# Mutating a nanobody against ribosome modulation factor

The surface that this nanobody covers on ribosome modulation factor from Paenarthrobacter is mostly helical, with a short stretch of loop. It presents aromatic and aliphatic side chains alongside acidic and basic ones.

Target sequence: MSPTLSNAEILRCQQEGYNAYLEGKQPRACPYKLGTPEGEAMGDAWFRGYAASKTDRAKANKASEQTGSQ

Starting nanobody (VHH): QVQLQESGGGLVQAGDSLRLSCAASGRTFSIKTVGWFRQAPGKEREFVAGIILELGYTHYADFVKGRFTISRDNVKNTVYLQMNSLKPEDTAVYYCAATSRMTRSGNPERYNYWGQGTQVTVSS

Folding the sequences together gives this model.
Amino acid sequence: MSPTLSNAEILRCQQEGYNAYLEGKQPRACPYKLGTPEGEAMGDAWFRGYAASKTDRAKANKASEQTGSQ
Amino acid sequence: QVQLQESGGGLVQAGDSLRLSCAASGRTFSIKTVGWFRQAPGKEREFVAGIILELGYTHYADFVKGRFTISRDNVKNTVYLQMNSLKPEDTAVYYCAATSRMTRSGNPERYNYWGQGTQVTVSS
């Protein structure tokens, strides 16, 4: 395991990505640059959060369509 | 287990276009990122383009300079590399590769599954 980032740092990056989707940001908004193992790992975490947020929104939208609730 | 199969390579003239295909089979639901790499004789394998499938996020090596486009067909579990304005220096074996990581990495060591490659030859 090349990166020495803590679990807390990884989770923070993941939360940032999750929130970015909710704020309407595009994937290119990821602030973590390639070029170091740490930047790669933080970026990967950000994308996981972003993708999870997108999935959660999609599931919520599908549930609303099926139930017809407002 | 995931199997990847490239197709679409061949011999073309400088300035021509080609579209490569990468078909995935097996446990394809576990794949999060697909990348294209290439290797010319005597050189190391180098990153060309990648896509984080779930996000549709694409990125490219600097040498591509807008000439290549990576895309996917959600229905067919297939990723494409459209190569336009081909140059003799694009001559190489092209490989598709896949990983369960959501990543922009161009490091071959990050990719778990590899196709056998398809030859692209661009004559002047």
């Amino acid at each position: 395991m090349s990166p020495t980032l803590s679990n807390a740092e990884i989770l923070r990056c993941q939360q940032e990505g999750y929130n970015a989707y909710l704020e309407g940001k595009q994937p290119r908004a990821c602030p973590y640059k390639l070029g170091t193992p740490e930047g790669e790992a933080m970026g990967d975490a950000w994308f996981r959060g972003y993708a999870a947020s997108k999935t959660d929104r999609a599931k919520a939208n599908k549930a609303s369509e099926q139930t017809g609730s407002q | 287990q995931v199997q990847l199969q490239e197709s679409g390579g061949g011999l073309v003239q400088a300035g021509d276009s080609l579209r490569l295909s990468c078909a995935a089979s097996g446990r394809t639901f576990s794949i999060k990122t697909v990348g294209w790499f290439r290797q010319a004789p005597g050189k190391e394998r180098e990153f060309v383009a990648g896509i984080i499938l779930e996000l549709g996020y694409t990125h490219y090596a600097d040498f591509v300079k807008g000439r290549f486009t990576i895309s996917r067909d959600n229905v067919k579990n297939t990723v494409y590399l459209q190569m336009n304005s081909l140059k003799p220096e694009d001559t190489a074996v092209y490989y598709c590769a896949a990983t369960s990581r959501m990543t922009r990495s161009g490091n071959p060591e990050r990719y778990n599954y590899w196709g056998q490659g398809t030859q692209v030859t661009v004559s002047s």

Every structure shown here, and every gain, loss or lack of change in binding, is a computational estimate rather than a measurement. Residues are numbered sequentially along each chain, not by an antibody convention.

In the starting model, the binder's CDR2 residues I52, L55 and Y57 gather around target F47, while binder E54 hydrogen-bonds to target K54 and T55. In CDR3, binder M102 and R104 also meet target F47, and binder T103, S105 and R110 engage the target's acidic E40 and D44. All mutations are in the binder. Each variant is made from, and compared with, the parent, meaning the best design up to that point.

## E54T + S105Y

E54T + S105Y is predicted to be strongly affinity-reducing. In the parent, binder E54 hydrogen-bonds to target T55 and, through its backbone, to target K54, while binder S105 bonds to target E40. Threonine has a shorter reach than glutamate, and tyrosine is far bulkier than serine. Either could disturb these bonds, but the variant cannot be placed reliably on the target.

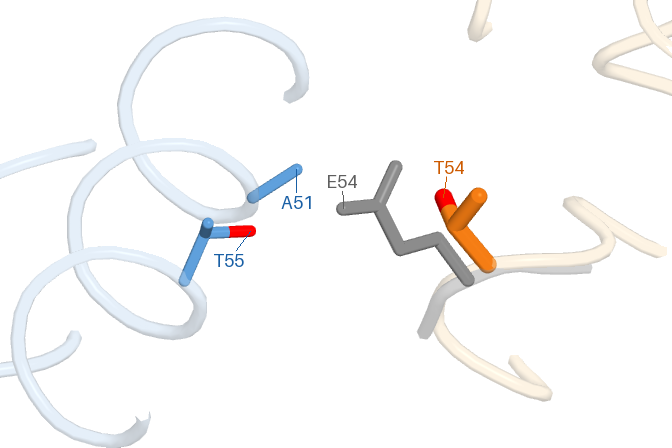
Binder mutation E54T near target A51 and T55, with the old side chain in gray, the new one in orange and target residues in blue. Each close-up shows one of several predicted models, with close polar atoms joined by dashes; the text goes by what most predictions agree on, which may be fewer bonds.

## L55Q + R104Y

With L55Q + R104Y, predicted binding falls sharply. Binder L55 normally rests against target F47, Y50 and A51, a surface suited to a nonpolar side chain. Binder R104 lies along target L34 and F47 and hydrogen-bonds to the backbone of target Y32. The variant makes the first position polar and the second more rigid, but its model is too uncertain to show what becomes of these contacts.

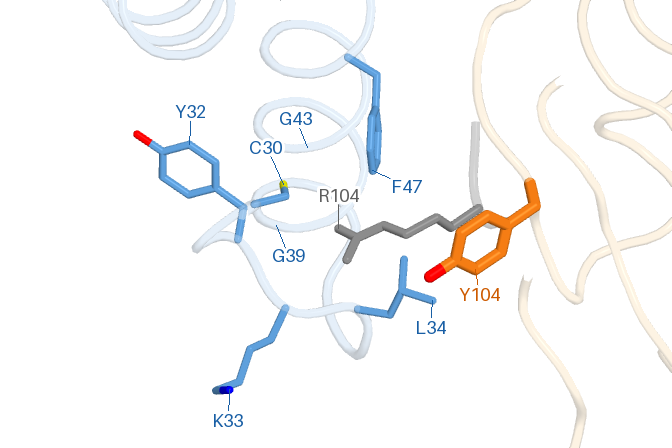
R104Y near target Y32, L34 and F47, with the variant laid onto the parent's pose.

## Y57F + T103D

If the binder carries Y57F + T103D, it is expected to bind much less strongly. Binder Y57 contacts target P27, R28 and F47, whereas phenylalanine retains only P27. Aspartate at binder position 103 gives up the hydrogen bond to target D44, plausibly because the like charges repel. Binder E54 also loses its bonds, and a new salt bridge from binder R110 to target D44 does not compensate.

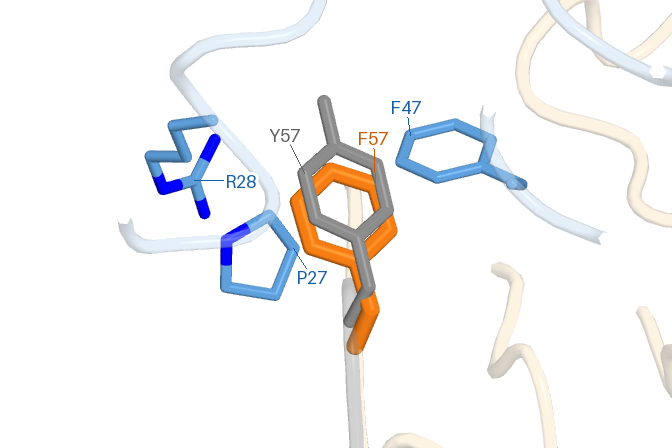
Y57F beside target P27, R28 and F47.

## L55D + S105R

The L55D + S105R variant is modelled as engaging the target less strongly than the parent does. Both new residues find partners: binder D55 forms a salt bridge with target R28, and binder R105 with target D44. However, the binder shifts. Position 55 leaves target F47, Y50 and A51, and binder E54 trades target K54 and T55 for P27 and Y50. The new charge pairs apparently do not repay what is displaced.

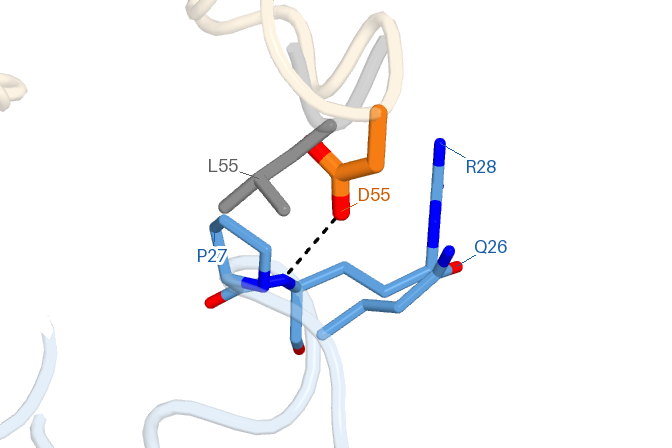
L55D near target Q26, P27 and R28, with the parent laid onto the new pose.

## Y57A + R110Y

Y57A + R110Y is computed to be affinity-reducing. Without the ring, binder position 57 still reaches target P27 but no longer R28 or F47. Binder Y110 offers target E40 a neutral hydrogen bond in place of a salt bridge. Either loss could matter, even though binder R101 now pairs with target D44 and binder H59 meets target L34.

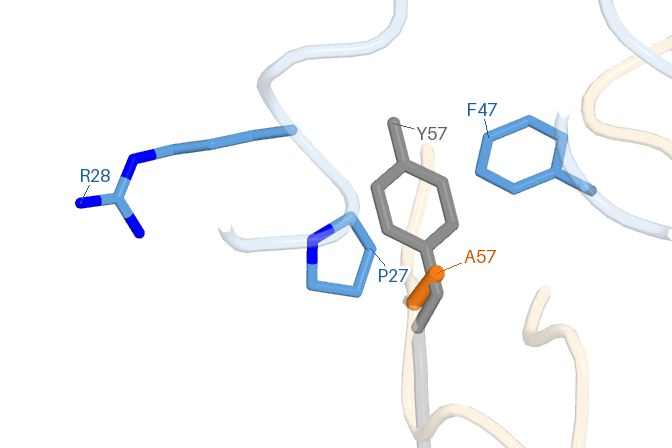
Y57A beside target P27, R28 and F47.

## Y57W + M102Y

Predicted binding goes down with Y57W + M102Y. Binder W57 keeps target P27 and R28 but loses F47, so the larger ring seems to fit differently. Binder Y102 preserves the methionine's contacts with target F47 and A51 and adds R48. Extra aromatic bulk brings no net benefit here.

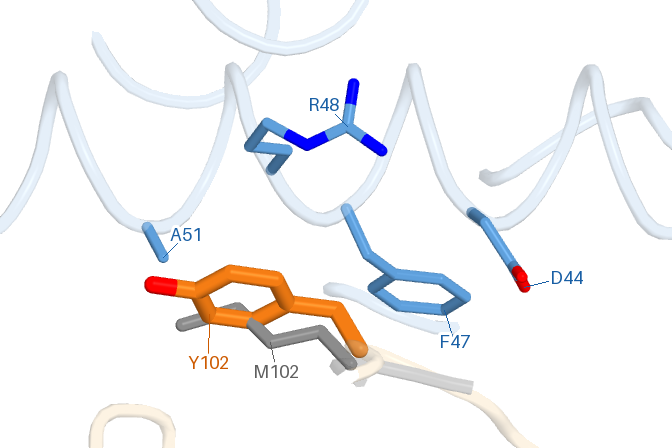
M102Y among target D44, F47, R48 and A51.

## L55F + M102R

A binder bearing L55F + M102R is expected to bind less strongly. Binder F55 keeps the leucine's contacts and extends to target P27. Binder R102, however, holds only target A51, losing F47, and its positive charge may be unwelcome near target R48. Binder T58 gains a backbone hydrogen bond to target R28, while binder E54 loses its bond to target T55.

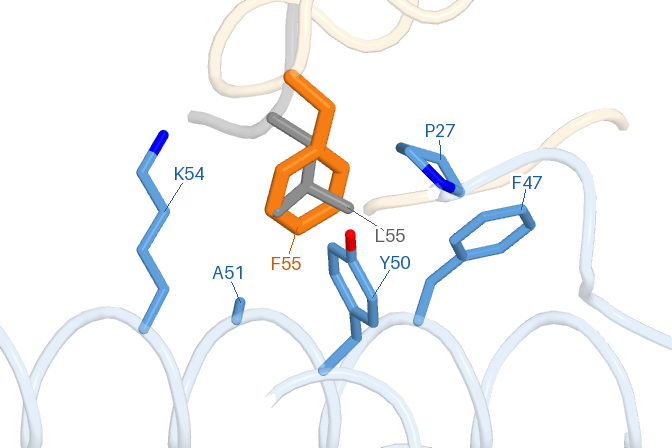
L55F among target P27, F47, Y50, A51 and K54.

## Y57E + S105D

The Y57E + S105D variant engages the target far less strongly than the parent in the prediction, and no dependable binding arrangement emerges. Glutamate removes the binder ring that lay against target P27, R28 and F47. Aspartate puts a negative charge where binder S105 bonded to target E40. Lost packing and charge repulsion are both plausible causes.

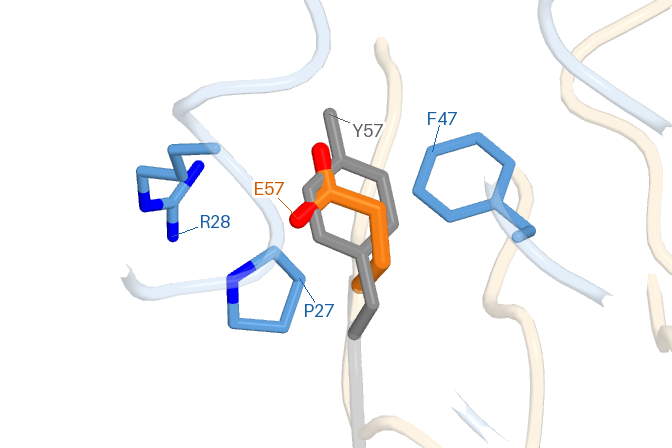
Y57E beside target P27, R28 and F47.

## E54Q + S105K

E54Q + S105K is predicted to be strongly affinity-reducing. Locally, both mutations look reasonable: binder Q54 keeps the bonds to target K54 and T55 and adds contact with A51, and binder K105 forms a salt bridge with target E40. Binder R110 loses its own bridge to that residue, so the lysine may merely displace an existing partner. These contacts do not explain so large a drop.

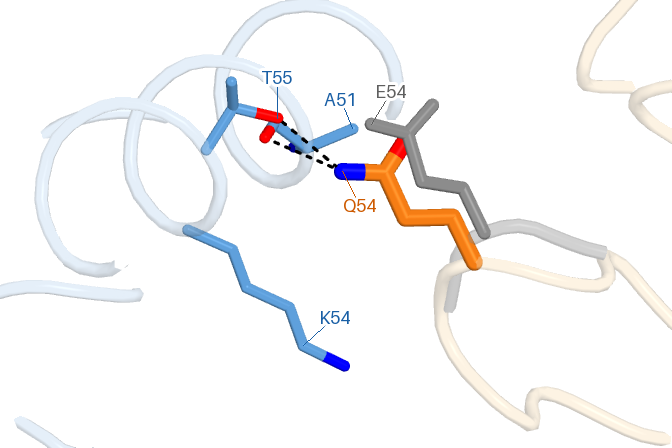
E54Q beside target A51, K54 and T55.

## T103N

With T103N, predicted binding drops steeply, and the binder's position becomes uncertain. Binder T103 hydrogen-bonds to target D44. Asparagine can also donate a hydrogen bond, but it is longer and lacks threonine's branching next to the backbone. Since this mutation stands alone, it suggests that the site needs a particular geometry as well as polarity.

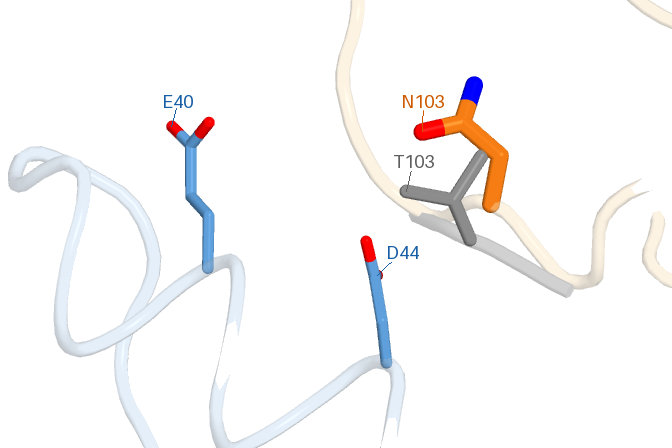
T103N near target E40 and D44.

## T103L + R104N

If T103L + R104N is introduced, the binder is expected to bind less strongly. Leucine cannot make the side-chain hydrogen bond to target D44 and only grazes target E40. The shorter binder N104 keeps target L34 but loses F47 and the backbone of Y32. Binder S100 and M102 gain backbone bonds to target R48 and D44, respectively, while binder E54 loses its bonds. The starting design remains the parent.

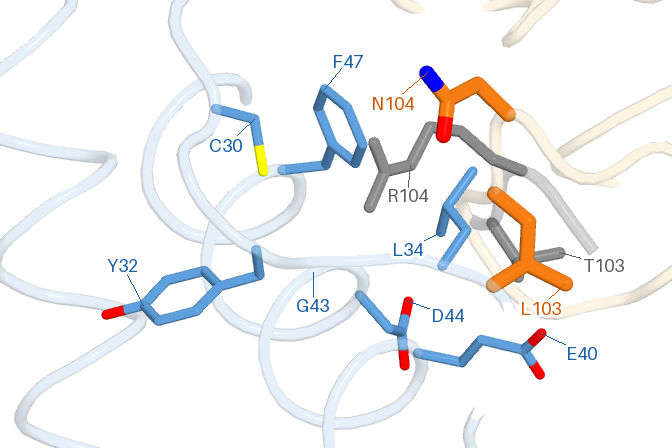
T103L + R104N near target Y32, L34, E40, D44 and F47.

## G106Q + N107R

The G106Q + N107R variant is modelled as engaging the target more strongly than the parent does. Neither original CDR3 residue makes a lasting contact. Now binder Q106 rests against target L34, and binder R107 forms a salt bridge with target E40. The longer side chains probably help by extending the interface from previously unused positions, although their contributions cannot be separated. Both are carried forward.

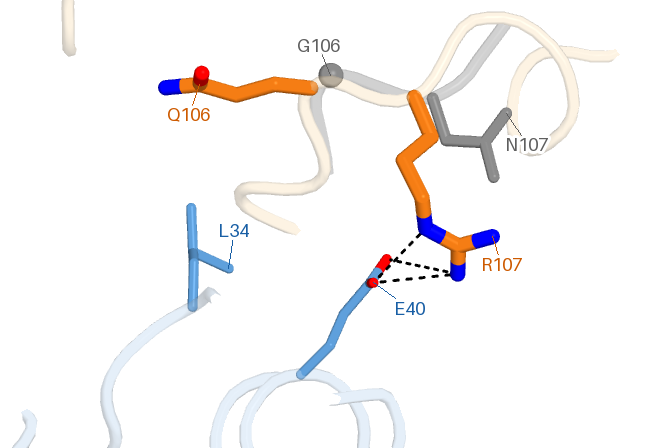
G106Q + N107R beside target L34 and E40.

## M102T

M102T is computed to be affinity-enhancing. In the current parent, binder M102 contacts only target A51, whereas threonine sits against target F47 and R48. A compact, branched side chain may fit this part of the helix better and has less flexibility to lose on binding. Contact with these residues is unlikely to be the whole story, since tyrosine also made it. T102 joins the parent.

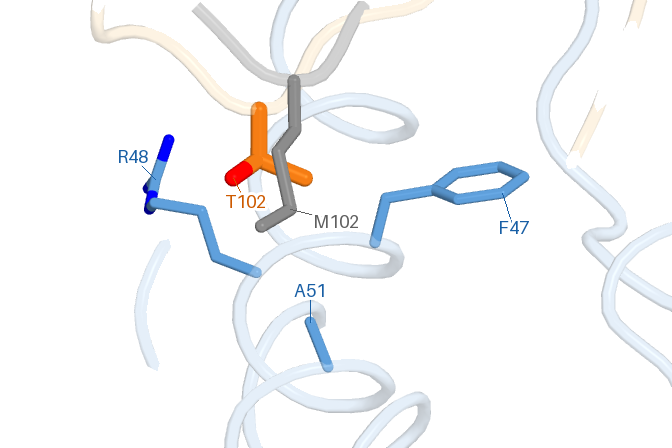
M102T beside target F47, R48 and A51.

## R104G

Predicted binding falls steeply with R104G. Glycine barely reaches target L34 and loses the arginine's contacts with target F47 and the backbone of Y32. The damage spreads, as binder T102 leaves target F47 and R48, and new backbone bonds from binder T103 and Q106 do not compensate. The side chain at 104 probably both fills space and steadies CDR3.

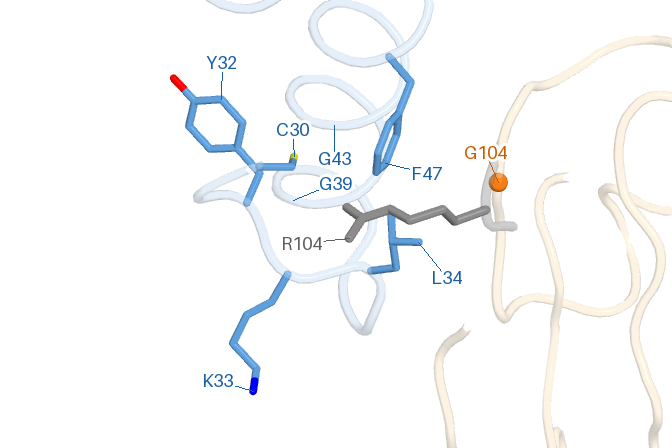
R104G near target Y32, L34, G39, G43 and F47.

## L55I + R104H

If the parent receives L55I + R104H, it is expected to bind more strongly. Binder I55 retains target F47, Y50 and A51 and adds P27. Binder H104 gives up the bond to target Y32 but nestles among target L34, E40, G43 and F47. It hydrogen-bonds to the backbone of target G39 and E40, and through its own backbone to target D44.

Glycines leave a helix backbone exposed, which may suit a compact ring able to form hydrogen bonds. The gain belongs to the pair, and both mutations are carried forward.

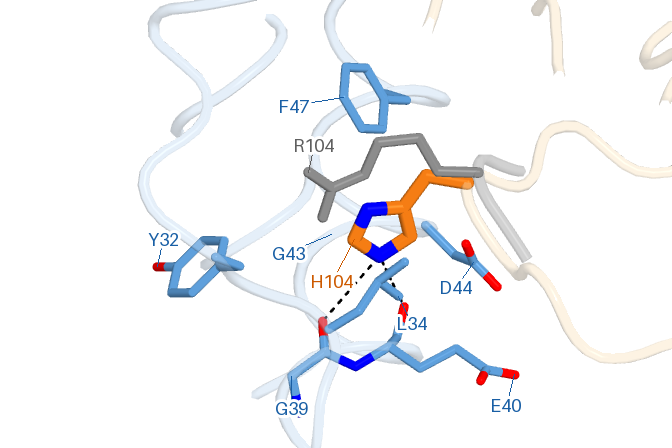
R104H among target Y32, L34, G39, E40, G43, D44 and F47.

## I55A + T58L

The I55A + T58L variant is predicted to engage the target about as strongly as the parent does. Binder A55 only brushes the patch that isoleucine covered, and binder position 58 makes no sustained contact with either side chain. The contacts do not explain why the lost packing costs so little; position 55 may tolerate a small residue, or L58 may compensate indirectly. The parent is retained.

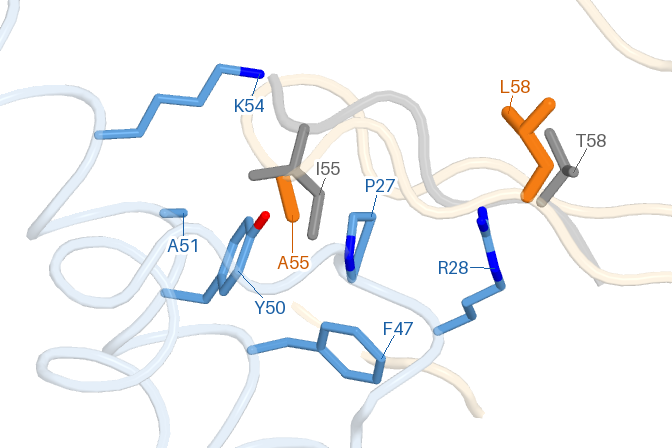
I55A + T58L near target P27, R28, F47, Y50, A51 and K54.

## H104Q + S105D

H104Q + S105D is predicted to be strongly affinity-reducing, and the complex cannot be modelled with confidence. Glutamine keeps some hydrogen-bonding ability but lacks the ring that sat against target G43 and F47. Aspartate again replaces the binder's S105 hydroxyl beside target E40. Both variants containing S105D fare badly, which is consistent with repulsion, though neither isolates it.

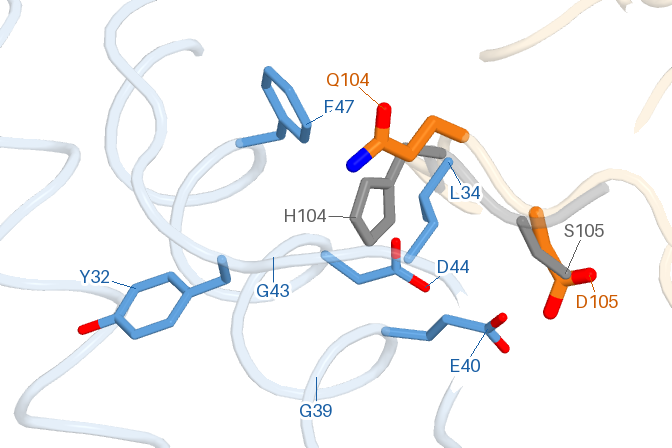
H104Q + S105D near target L34, G39, E40, G43, D44 and F47.

## Y57W + S105G

With Y57W + S105G, predicted binding goes down sharply. Binder W57 now contacts target P27 and F47 but misses R28, so tryptophan again covers only part of the tyrosine's site. Binder G105 cannot supply the serine's hydrogen bond to target E40. Neighbouring H104 also loses its bond to the backbone of target G39, perhaps because glycine loosens the loop.

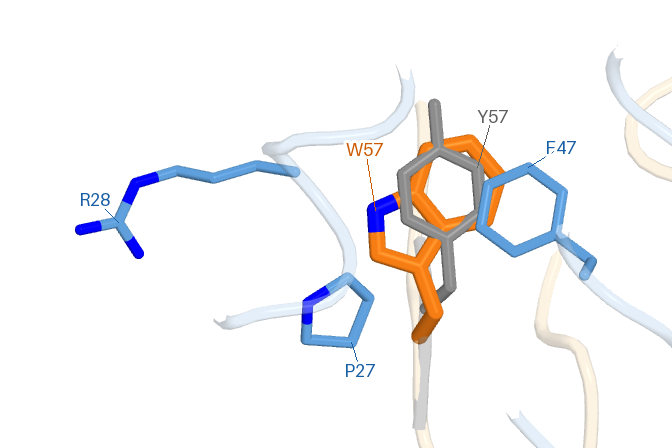
Y57W beside target P27, R28 and F47.

## I55L + T58G

A binder carrying I55L + T58G is expected to bind less strongly. Binder L55 keeps target Y50 and A51 but loses P27 and F47, and binder H104 loses its bond to target G39. Binder position 58 still has no lasting contact, though glycine could make CDR2 more flexible. Since I55A + T58L was tolerated, reduced packing at 55 is not a sufficient explanation. Neither mutation is kept.

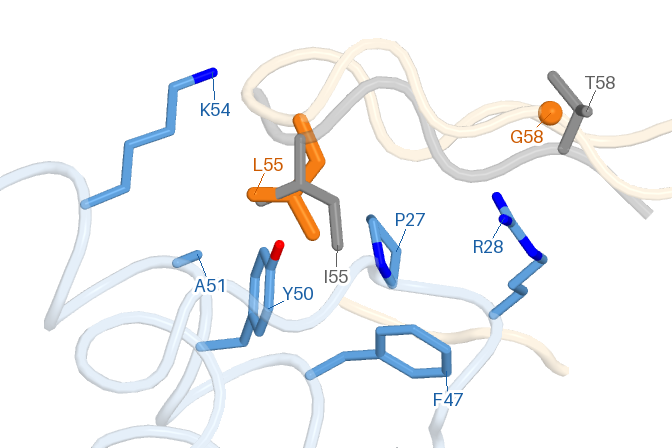
I55L + T58G near target P27, R28, F47, Y50, A51 and K54.

## The resulting design

The best design combines L55I + M102T + R104H + G106Q + N107R. It is predicted to bind far more strongly than the starting nanobody, and its interface is modelled with confidence.

Final sequence: QVQLQESGGGLVQAGDSLRLSCAASGRTFSIKTVGWFRQAPGKEREFVAGIILEIGYTHYADFVKGRFTISRDNVKNTVYLQMNSLKPEDTAVYYCAATSRTTHSQRPERYNYWGQGTQVTVSS

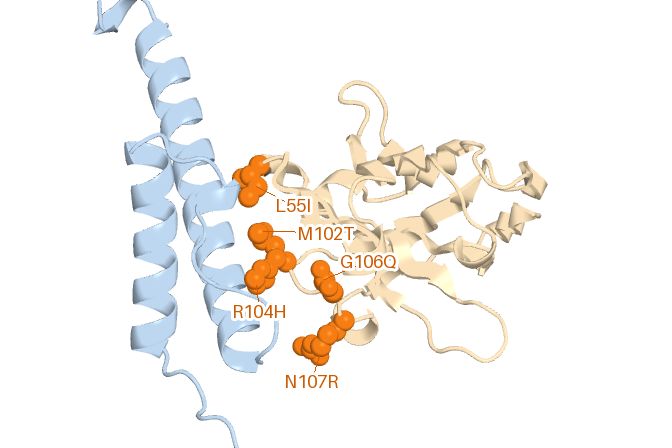
The final complex, with the target in pale blue, the binder in pale orange and side chains that differ from the start as orange spheres.

## What this target wants from a binder

The predictions favor close packing around target F47, supplied by binder I52, I55, Y57, T102 and H104. A compact threonine suits position 102. Position 104 does best with histidine, introduced together with I55, whose ring fits against the target helix and bonds to its backbone. Tyrosine at 57 spans target P27, R28 and F47 as no tested replacement does. Position 55 favors a nonpolar residue, although its size appears less critical.

At the acidic patch, the predictions favor small hydroxyl side chains close in, with binder T103 bonding to target D44 and binder S105 to target E40. Positive charge is best supplied from positions 107 and 110, where both arginines pair with target E40 and R110 also reaches target D44. At the edges, binder Q106 covers target L34 and binder E54 holds target K54 and T55.

The clearest changes to avoid are glycine at 104 and asparagine at 103, each strongly unfavorable alone in the predictions. Evidence from paired mutations also argues against acidic residues facing target E40 and D44, against replacing binder E54, Y57 or S105, and against adding salt bridges at the expense of existing contacts.